# Design review: a minibinder against the Trp repressor

The target was the bacterial Trp repressor.

Target sequence: MTDYDELIAVFASTTDTEKMKQLLDELLTPHEKKSVLLRWNLMNDLYQGMPQRGIASKYGISLCKVTRGSRILKQKDSYSRRLLSDKYDDHIQL

Starting binder sequence: SEADRFLLEQDDFMGDVIDRLKAGLITTKQAWQFREAAKKKFKAMIEKLKKDPNVEEGKKQIKEVLEVNKMITNDLAEVSEKVENQ

The predicted pose of the binder on its target:
């Protein structure tokens, strides 16, 4: 039985975009992919300062799903926040 | 922390329940049945946090767990009212 860390190692070693897409298409249903993408998109909106009820309305989802994203971004060592900082912040500011 | 992971799981679970209610896939009665089951898990987490050797950290986490529990109830109540007024 493959444990979770072994699966994560497969993701970490899959650096080609086409192969990563193929892997996710094989592992996830269309609904699961949509859910994962939604989580990433709402965290992008949160990072950019969009109000939580506005995000819920934009995607037609419960406020609970938005507050889940907010909680992740508020964690001290959030990797998602680090990635969003790299995407949106001015990299000259250290 | 275990409390942080618990809260993420509860937001995800109740988020799905509320979305299914909005979509007409479950009734308000069914949604509140899921909510009552989730409240039992909140009670259990609070009792576990009362036993935290770090008393001040336990009190802080209990306050946050109670706040999220209330926020979820308010969200479900708001959606339930809208659905029943349709």
């Amino acid at each position: 039985m493959t444990d979770y860390d072994e699966l994560i190692a497969v993701f970490a070693s899959t650096t080609d975009t086409e192969k990563m897409k193929q892997l996710l298409d094989e592992l996830l249903t269309p609904h699961e992919k949509k859910s994962v993408l939604l989580r990433w998109n709402l965290m992008n909106d949160l990072y950019q300062g969009m109000p939580q009820r506005g995000i819920a309305s934009k995607y037609g989802i419960s406020l609970c799903k938005v507050t889940r994203g907010s909680r992740i971004l508020k964690q001290k060592d959030s990797y998602s926040r680090r990635l969003l900082s790299d995407k949106y912040d001015d990299h000259i500011q250290l | 922390s275990e409390a942080d992971r618990f809260l993420l799981e509860q937001d995800d679970f109740m988020g799905d329940v509320i979305d299914r209610l909005k979509a007409g896939l479950i009734t308000t009665k069914q949604a509140w049945q899921f909510r009552e089951a989730a409240k039992k898990k909140f009670k259990a987490m609070i009792e576990k946090l009362k036993k935290d050797p770090n008393v001040e950290e336990g009190k802080k986490q209990i306050k946050e767990v109670l706040e999220v529990n209330k926020m979820i109830t308010n969200d479900l109540a708001e959606v339930s009212e809208k659905v029943e007024n349709q």

All structures and effects on binding described here were a model's predictions, presumably reasonable guesses but never measured.

## 1. K22M and A38S

Computed binding went up when K22M and A38S were made together in the starting binder. K22, on the binder's first helix, had hydrogen-bonded to the backbone of target I61. Methionine instead rested against I61 and S62 in the same target loop, which suggested that a flexible nonpolar side chain suited this spot. Binder position 38, on the second helix, had no lasting contact with the target before or after. K22M was thus the likelier cause, although it was not tested alone. Both substitutions were carried forward in the parent sequence.

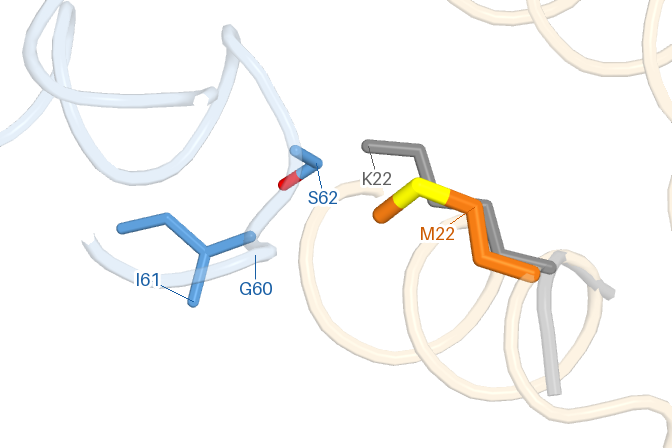
The K22M site, with the old side chain in gray, the new one in orange, and target G60, I61 and S62 in blue. Dashes in these pictures mark polar contacts in a single prediction; only those that persist from model to model count as bonds in the text.

## 2. M14L

M14L sent computed binding down sharply, and the parent sequence was kept. M14, on the binder's first helix, had only grazed target C64, and leucine made no consistent contact. The effects appeared on the third helix: binder D75 lost its packing and its backbone hydrogen bond with target C64, while binder M71 gained contacts with target L63 and C64. Binder D4 also gained a salt bridge to target R71. The branched leucine may have altered how the two helices met around C64.

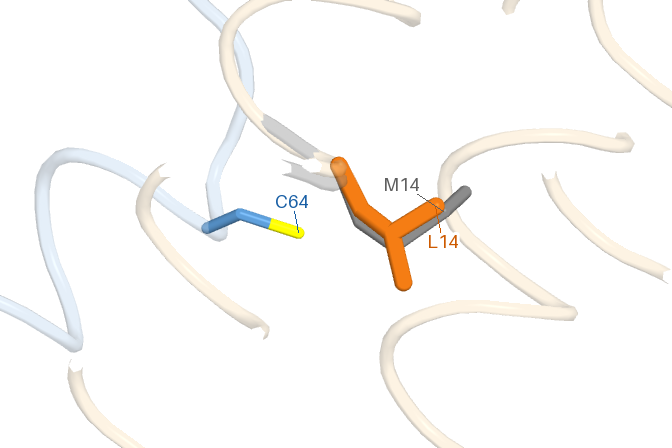
M14L beside target C64.

## 3. M22K and A77S

With M22K and A77S, computed binding went down, so neither was retained. The restored lysine again hydrogen-bonded to the backbone of target I61, at the cost of methionine's packing against I61 and S62. Binder position 77, on the third helix, did not engage the target as either alanine or serine. Because binder S38 was still present, this design strengthened the case for methionine at 22, though an indirect effect of A77S could not be excluded.

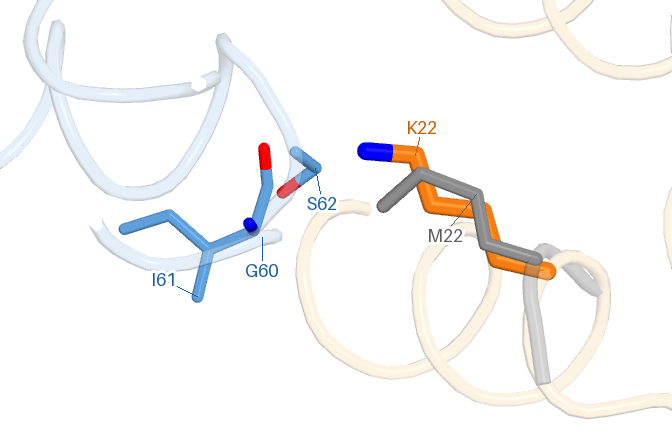
M22K next to target G60, I61 and S62.

## 4. D75E

The single substitution D75E raised computed binding. On the binder's third helix, D75 had already touched target L63 and C64 and hydrogen-bonded to their backbone. Glutamate kept these interactions and added packing and a hydrogen bond with target S62. A carboxylate suits the exposed backbone amides at the start of a helix, and the extra methylene probably let it reach them more comfortably.

Elsewhere, binder D4, L8 and D11 gained contacts with target R71, R68 and C64, respectively, while binder G15 and M22 lost theirs with S62. E75 joined the parent sequence.

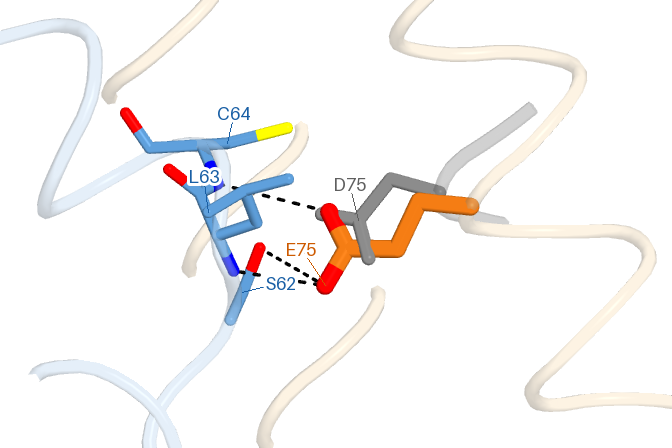
D75E with target S62, L63 and C64.

## 5. D11L

Computed binding rose with D11L, on the binder's first helix. Aspartate had lain against target C64 and R68 without forming a salt bridge to the arginine. Leucine kept both neighbors and also reached target T67. The likely benefit was that a nonpolar side chain covered this surface without the cost of stripping water from a charge.

Binder G15 and M22 regained their contacts with target S62, and binder M71 met T67. In exchange, binder L7 and L8 lost contact with target R71, as did binder D19 with target I61. This design became the parent sequence.

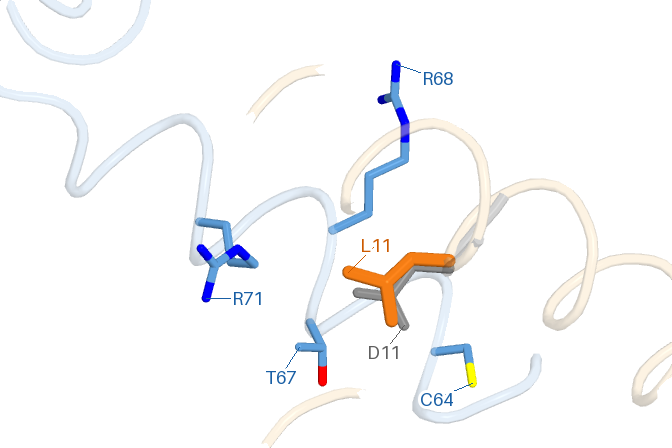
D11L among target C64, T67, R68 and R71.

## 6. G15L

G15L brought a large fall in computed binding and was discarded. In the parent sequence, G15 on the first helix came close enough to target S62 to hydrogen-bond through its own backbone. With leucine there, the binder could not be placed reliably on the target, so no new contacts could be assigned. The simplest inference was that this close approach left no room for a bulky side chain.

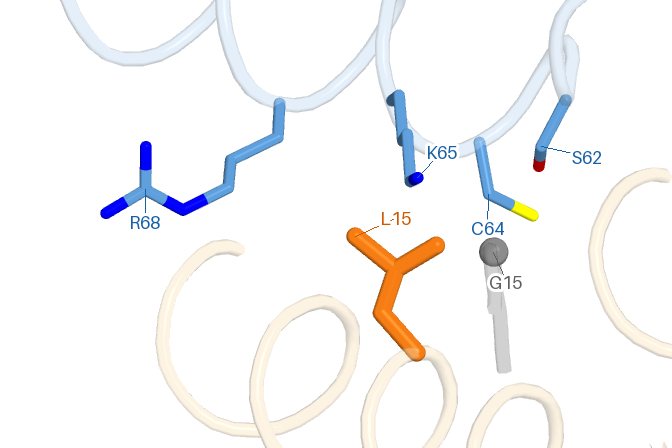
G15L with target S62, C64, K65 and R68.

## 7. G15Y and E75V

Pairing G15Y with E75V drove computed binding far down, and the parent sequence stood. The prediction again gave no trustworthy arrangement of the complex. Tyrosine put a large ring where binder G15 had approached target S62, and valine removed the carboxylate that had bonded to the backbone of target L63 and C64. Crowding at position 15 would have matched design 6, but the two substitutions' shares could not be separated.

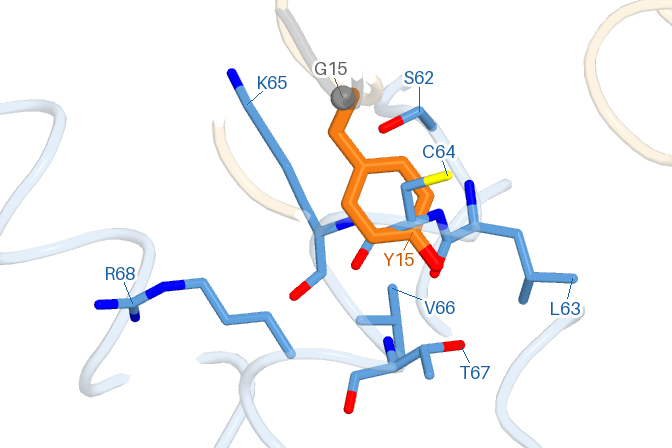
The G15Y variant laid onto the earlier design's pose, with target residues S62 through R68.

## 8. D16W and D19F

Computed binding dropped steeply with D16W and D19F, and neither was kept. Both aspartates, on the binder's first helix, had formed salt bridges with target K65, and D19 had also hydrogen-bonded to the backbone of target S62. Neither aromatic replacement found a stable contact. The binder shifted on the target, losing the bond from its G15 to S62 and the packing of its M22 on target I61 and S62. Lost charge pairing, added bulk or both could have been responsible.

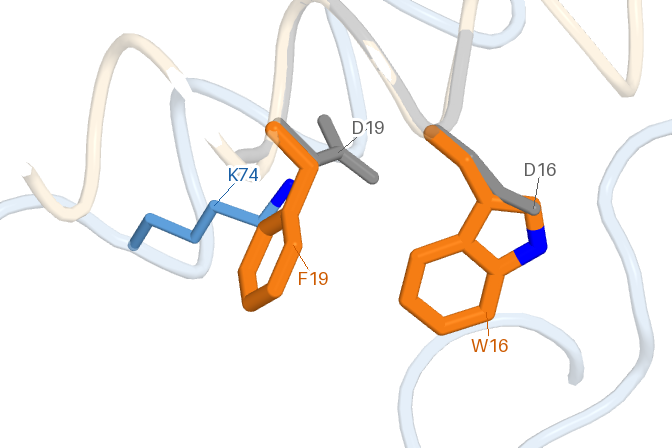
D16W and D19F, with the old binder laid onto the new pose and target K74 drawn.

## 9. G15S and I72L

The design carrying G15S and I72L lowered computed binding and was set aside. Binder S15 hydrogen-bonded to target K65, but the salt bridge from binder D16 to that lysine disappeared, as did the bond from binder D19 to the backbone of target S62. Binder D12 switched from target R39 to R68, and binder L7 gained contact with target R71. On the third helix, I72 had sat against target C64, which leucine only brushed. Either a disturbed polar network or looser packing on C64 could have accounted for the decline.

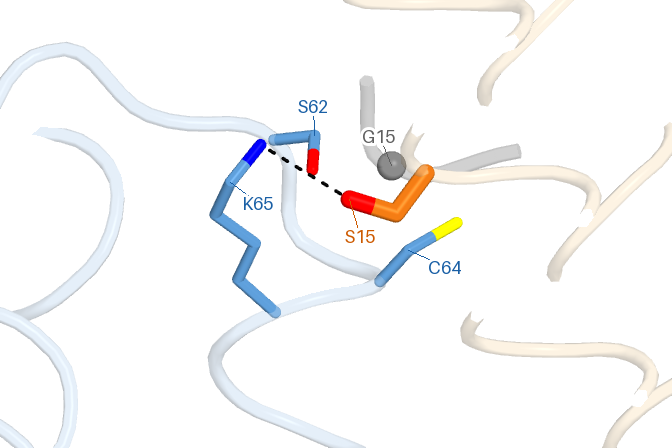
G15S near target S62, C64 and K65.

## 10. D16Q

D16Q left computed binding about level. The salt bridge from binder D16 to target K65 gave way to a glancing contact. Binder D19 gained packing on target I61 and binder E75 a hydrogen bond to target S62, while binder G15 and M22 lost their S62 contacts. The charge at position 16 therefore seemed dispensable, perhaps because D19 still paired with K65. The parent sequence retained aspartate.

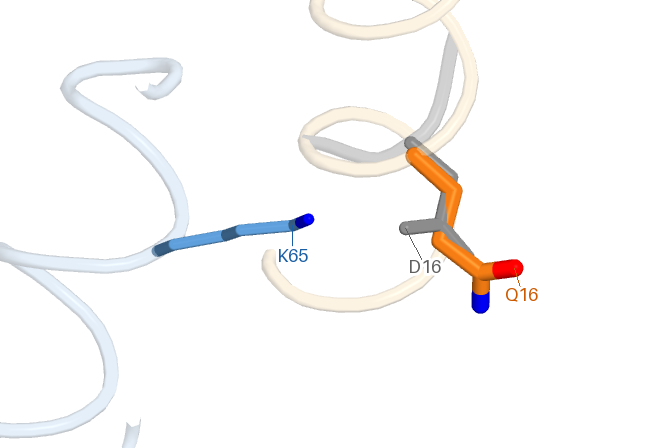
D16Q beside target K65.

## 11. L8A and D12P

Computed binding went down with L8A and D12P, both on the binder's first helix, and they were not adopted. Alanine gave up leucine's nonpolar contact with target I72, although its backbone hydrogen-bonded to target R68. Proline leaned on R68 but could not replace aspartate's salt bridge to target R39. Contacts at target I61 and S62 rearranged as in design 10. Proline lacks the amide hydrogen that a helix needs, so helix strain and lost packing were both plausible causes.

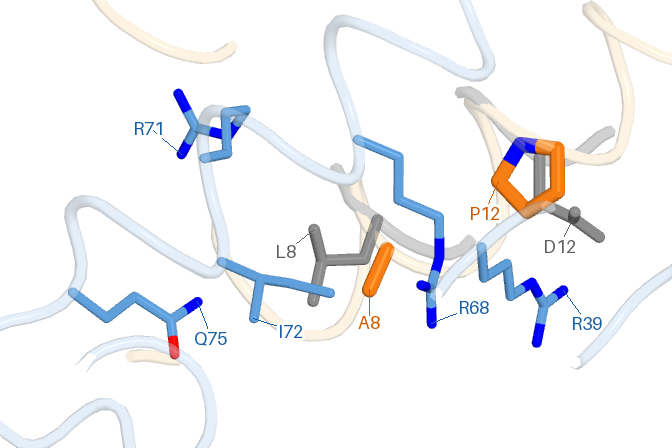
L8A and D12P with target R39, R68, R71, I72 and Q75.

## 12. D19L

On its own, D19L reduced computed binding. Binder D19 had hydrogen-bonded to the backbone of target S62 while packing against and forming a salt bridge with target K65. Leucine offered only contact with target I61, and binder M22 lost its hold on I61 and S62. A new salt bridge from binder D12 to K65 evidently did not compensate. Unlike the aspartate replaced in design 5, this one had specific polar partners, which probably explained the opposite response to leucine. D19 stayed in the parent sequence.

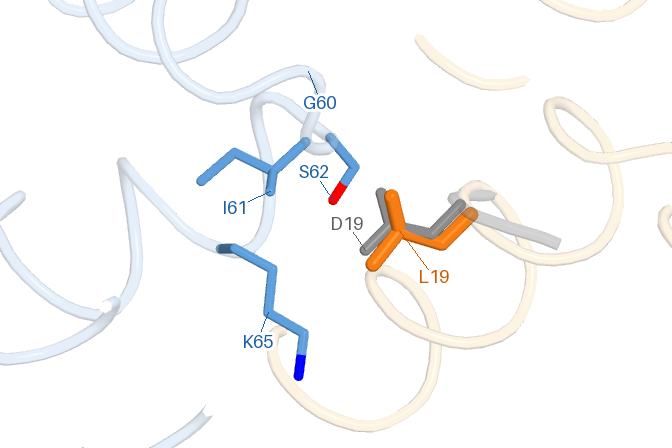
D19L with target G60, I61, S62 and K65.

## 13. D12N

Computed binding held roughly steady after D12N, which was not carried forward. Binder N12 still reached target R39, through a hydrogen bond in place of the salt bridge. Target S62 gained a hydrogen bond from binder E75 and lost its contacts with binder G15 and M22. A neutral polar group of similar size appeared to be an adequate partner for this arginine.

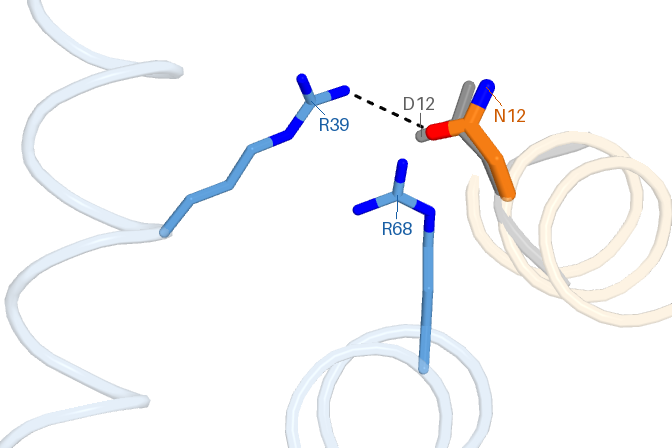
D12N with target R39 and R68.

## 14. A77I

A77I made no appreciable difference to computed binding, and the parent sequence kept alanine. Neither residue at this position on the binder's third helix made a sustained contact with the target, and the other contacts were unchanged. The added nonpolar bulk presumably had no target surface within reach.

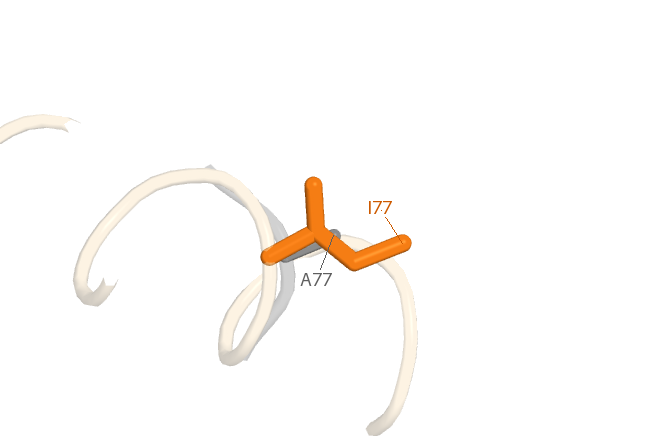
A77I, with no target residue close enough to be drawn.

## 15. E64S

With E64S, computed binding stayed about the same. E64, on the binder's third helix, had formed a salt bridge with target R71, and serine hydrogen-bonded to it instead. The salt bridge from binder D4 to R71 vanished too. Losing both at no clear cost suggested that charge pairing with this arginine contributed little, as is common when water competes for the charges. The parent sequence was unchanged.

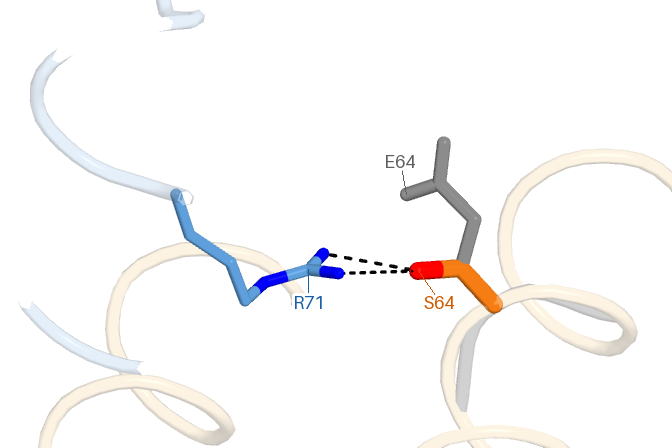
E64S beside target R71.

## 16. L8W and G15D

Together, L8W and G15D pushed computed binding down a long way, and both were dropped. Tryptophan lay against target I72, as leucine had. Binder D15 hydrogen-bonded to target S62 and formed a salt bridge with target K65, while binder D12 and M71 gained contacts with target R68 and L63, respectively.

However, binder D16 lost its salt bridge to K65, binder D19 its bond to the S62 backbone, and binder M22 its contact with target I61. The new aspartate may have won its contacts by displacing its neighbors from theirs, though the tryptophan could also have contributed.

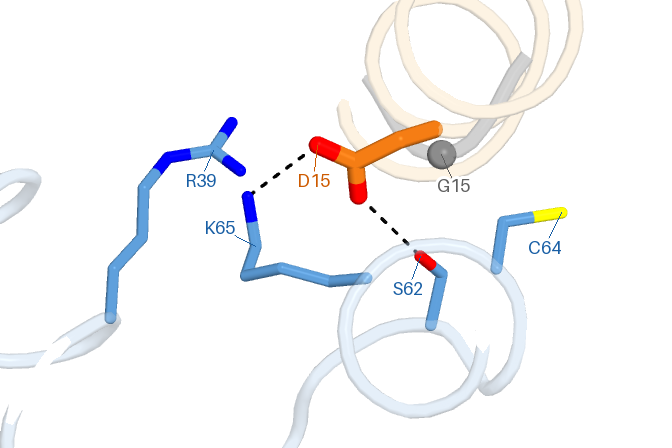
G15D with target R39, S62, C64 and K65.

## 17. E64L and E75I

Computed binding fell with E64L and E75I, both on the binder's third helix, and the pair was not kept. Binder L64 rested against target R71 without the former salt bridge. Binder I75 still touched target L63 and C64 but could not hydrogen-bond to their backbone. Since design 15 had tolerated losing the charge at binder position 64, the missing hydrogen bonds at 75 were the likelier cause, although neither substitution was tested alone.

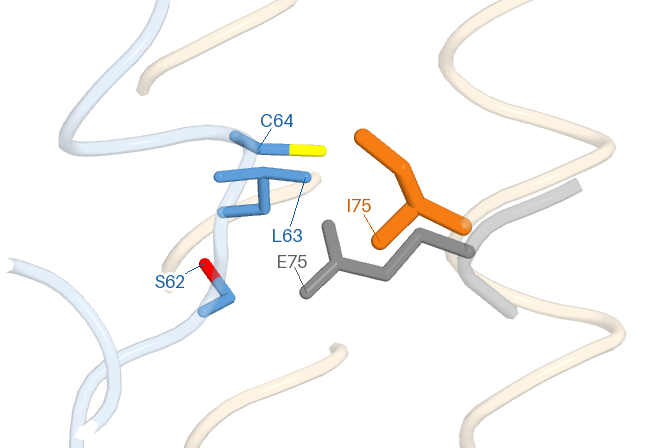
E75I with target S62, L63 and C64.

## The resulting binder

Design 5 was the best overall. It carried D11L, K22M, A38S and D75E, and its computed binding was far above that of the starting binder, with a confidently predicted interface.

Final binder sequence: SEADRFLLEQLDFMGDVIDRLMAGLITTKQAWQFREASKKKFKAMIEKLKKDPNVEEGKKQIKEVLEVNKMITNELAEVSEKVENQ

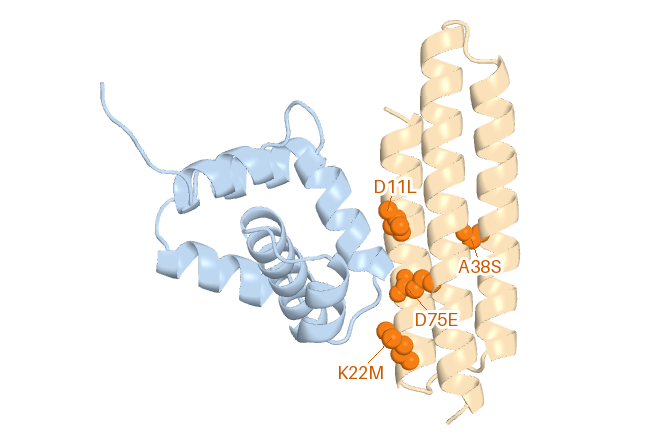
The whole final complex, with the target in pale blue, the binder in pale orange, and the side chains that differ from the start as orange spheres.

## What the predictions favored

The predictions favored a close fit of the binder's first and third helices around target I61 to R68. Glycine was preferred at binder position 15, probably for its size, since its hydrogen bond to target S62 could be lost without penalty. Every design with a side chain there lowered computed binding, although only leucine was tested alone.

Carboxylates were favored where they met the target's backbone: glutamate at binder 75 for target L63 and C64, and aspartate at binder 19 for target S62, with a salt bridge to target K65 as well. Nonpolar side chains were favored around them: leucine at binder 11 against target C64, T67 and R68, and probably methionine at binder 22 against target I61 and S62. Methionine was strongly preferred to leucine at binder 14 despite little direct contact. Binder L8 and I72 seemed worth keeping, but were changed only in paired substitutions.

Binder positions 12, 16 and 64 each accepted a neutral polar residue, and 77 accepted isoleucine. The predictions argued against any added bulk at 15 and against leucine at 19. Less directly, they also disfavored aromatic residues at 16 and 19 together, proline within the first helix, and nonpolar replacements for the carboxylate at 75.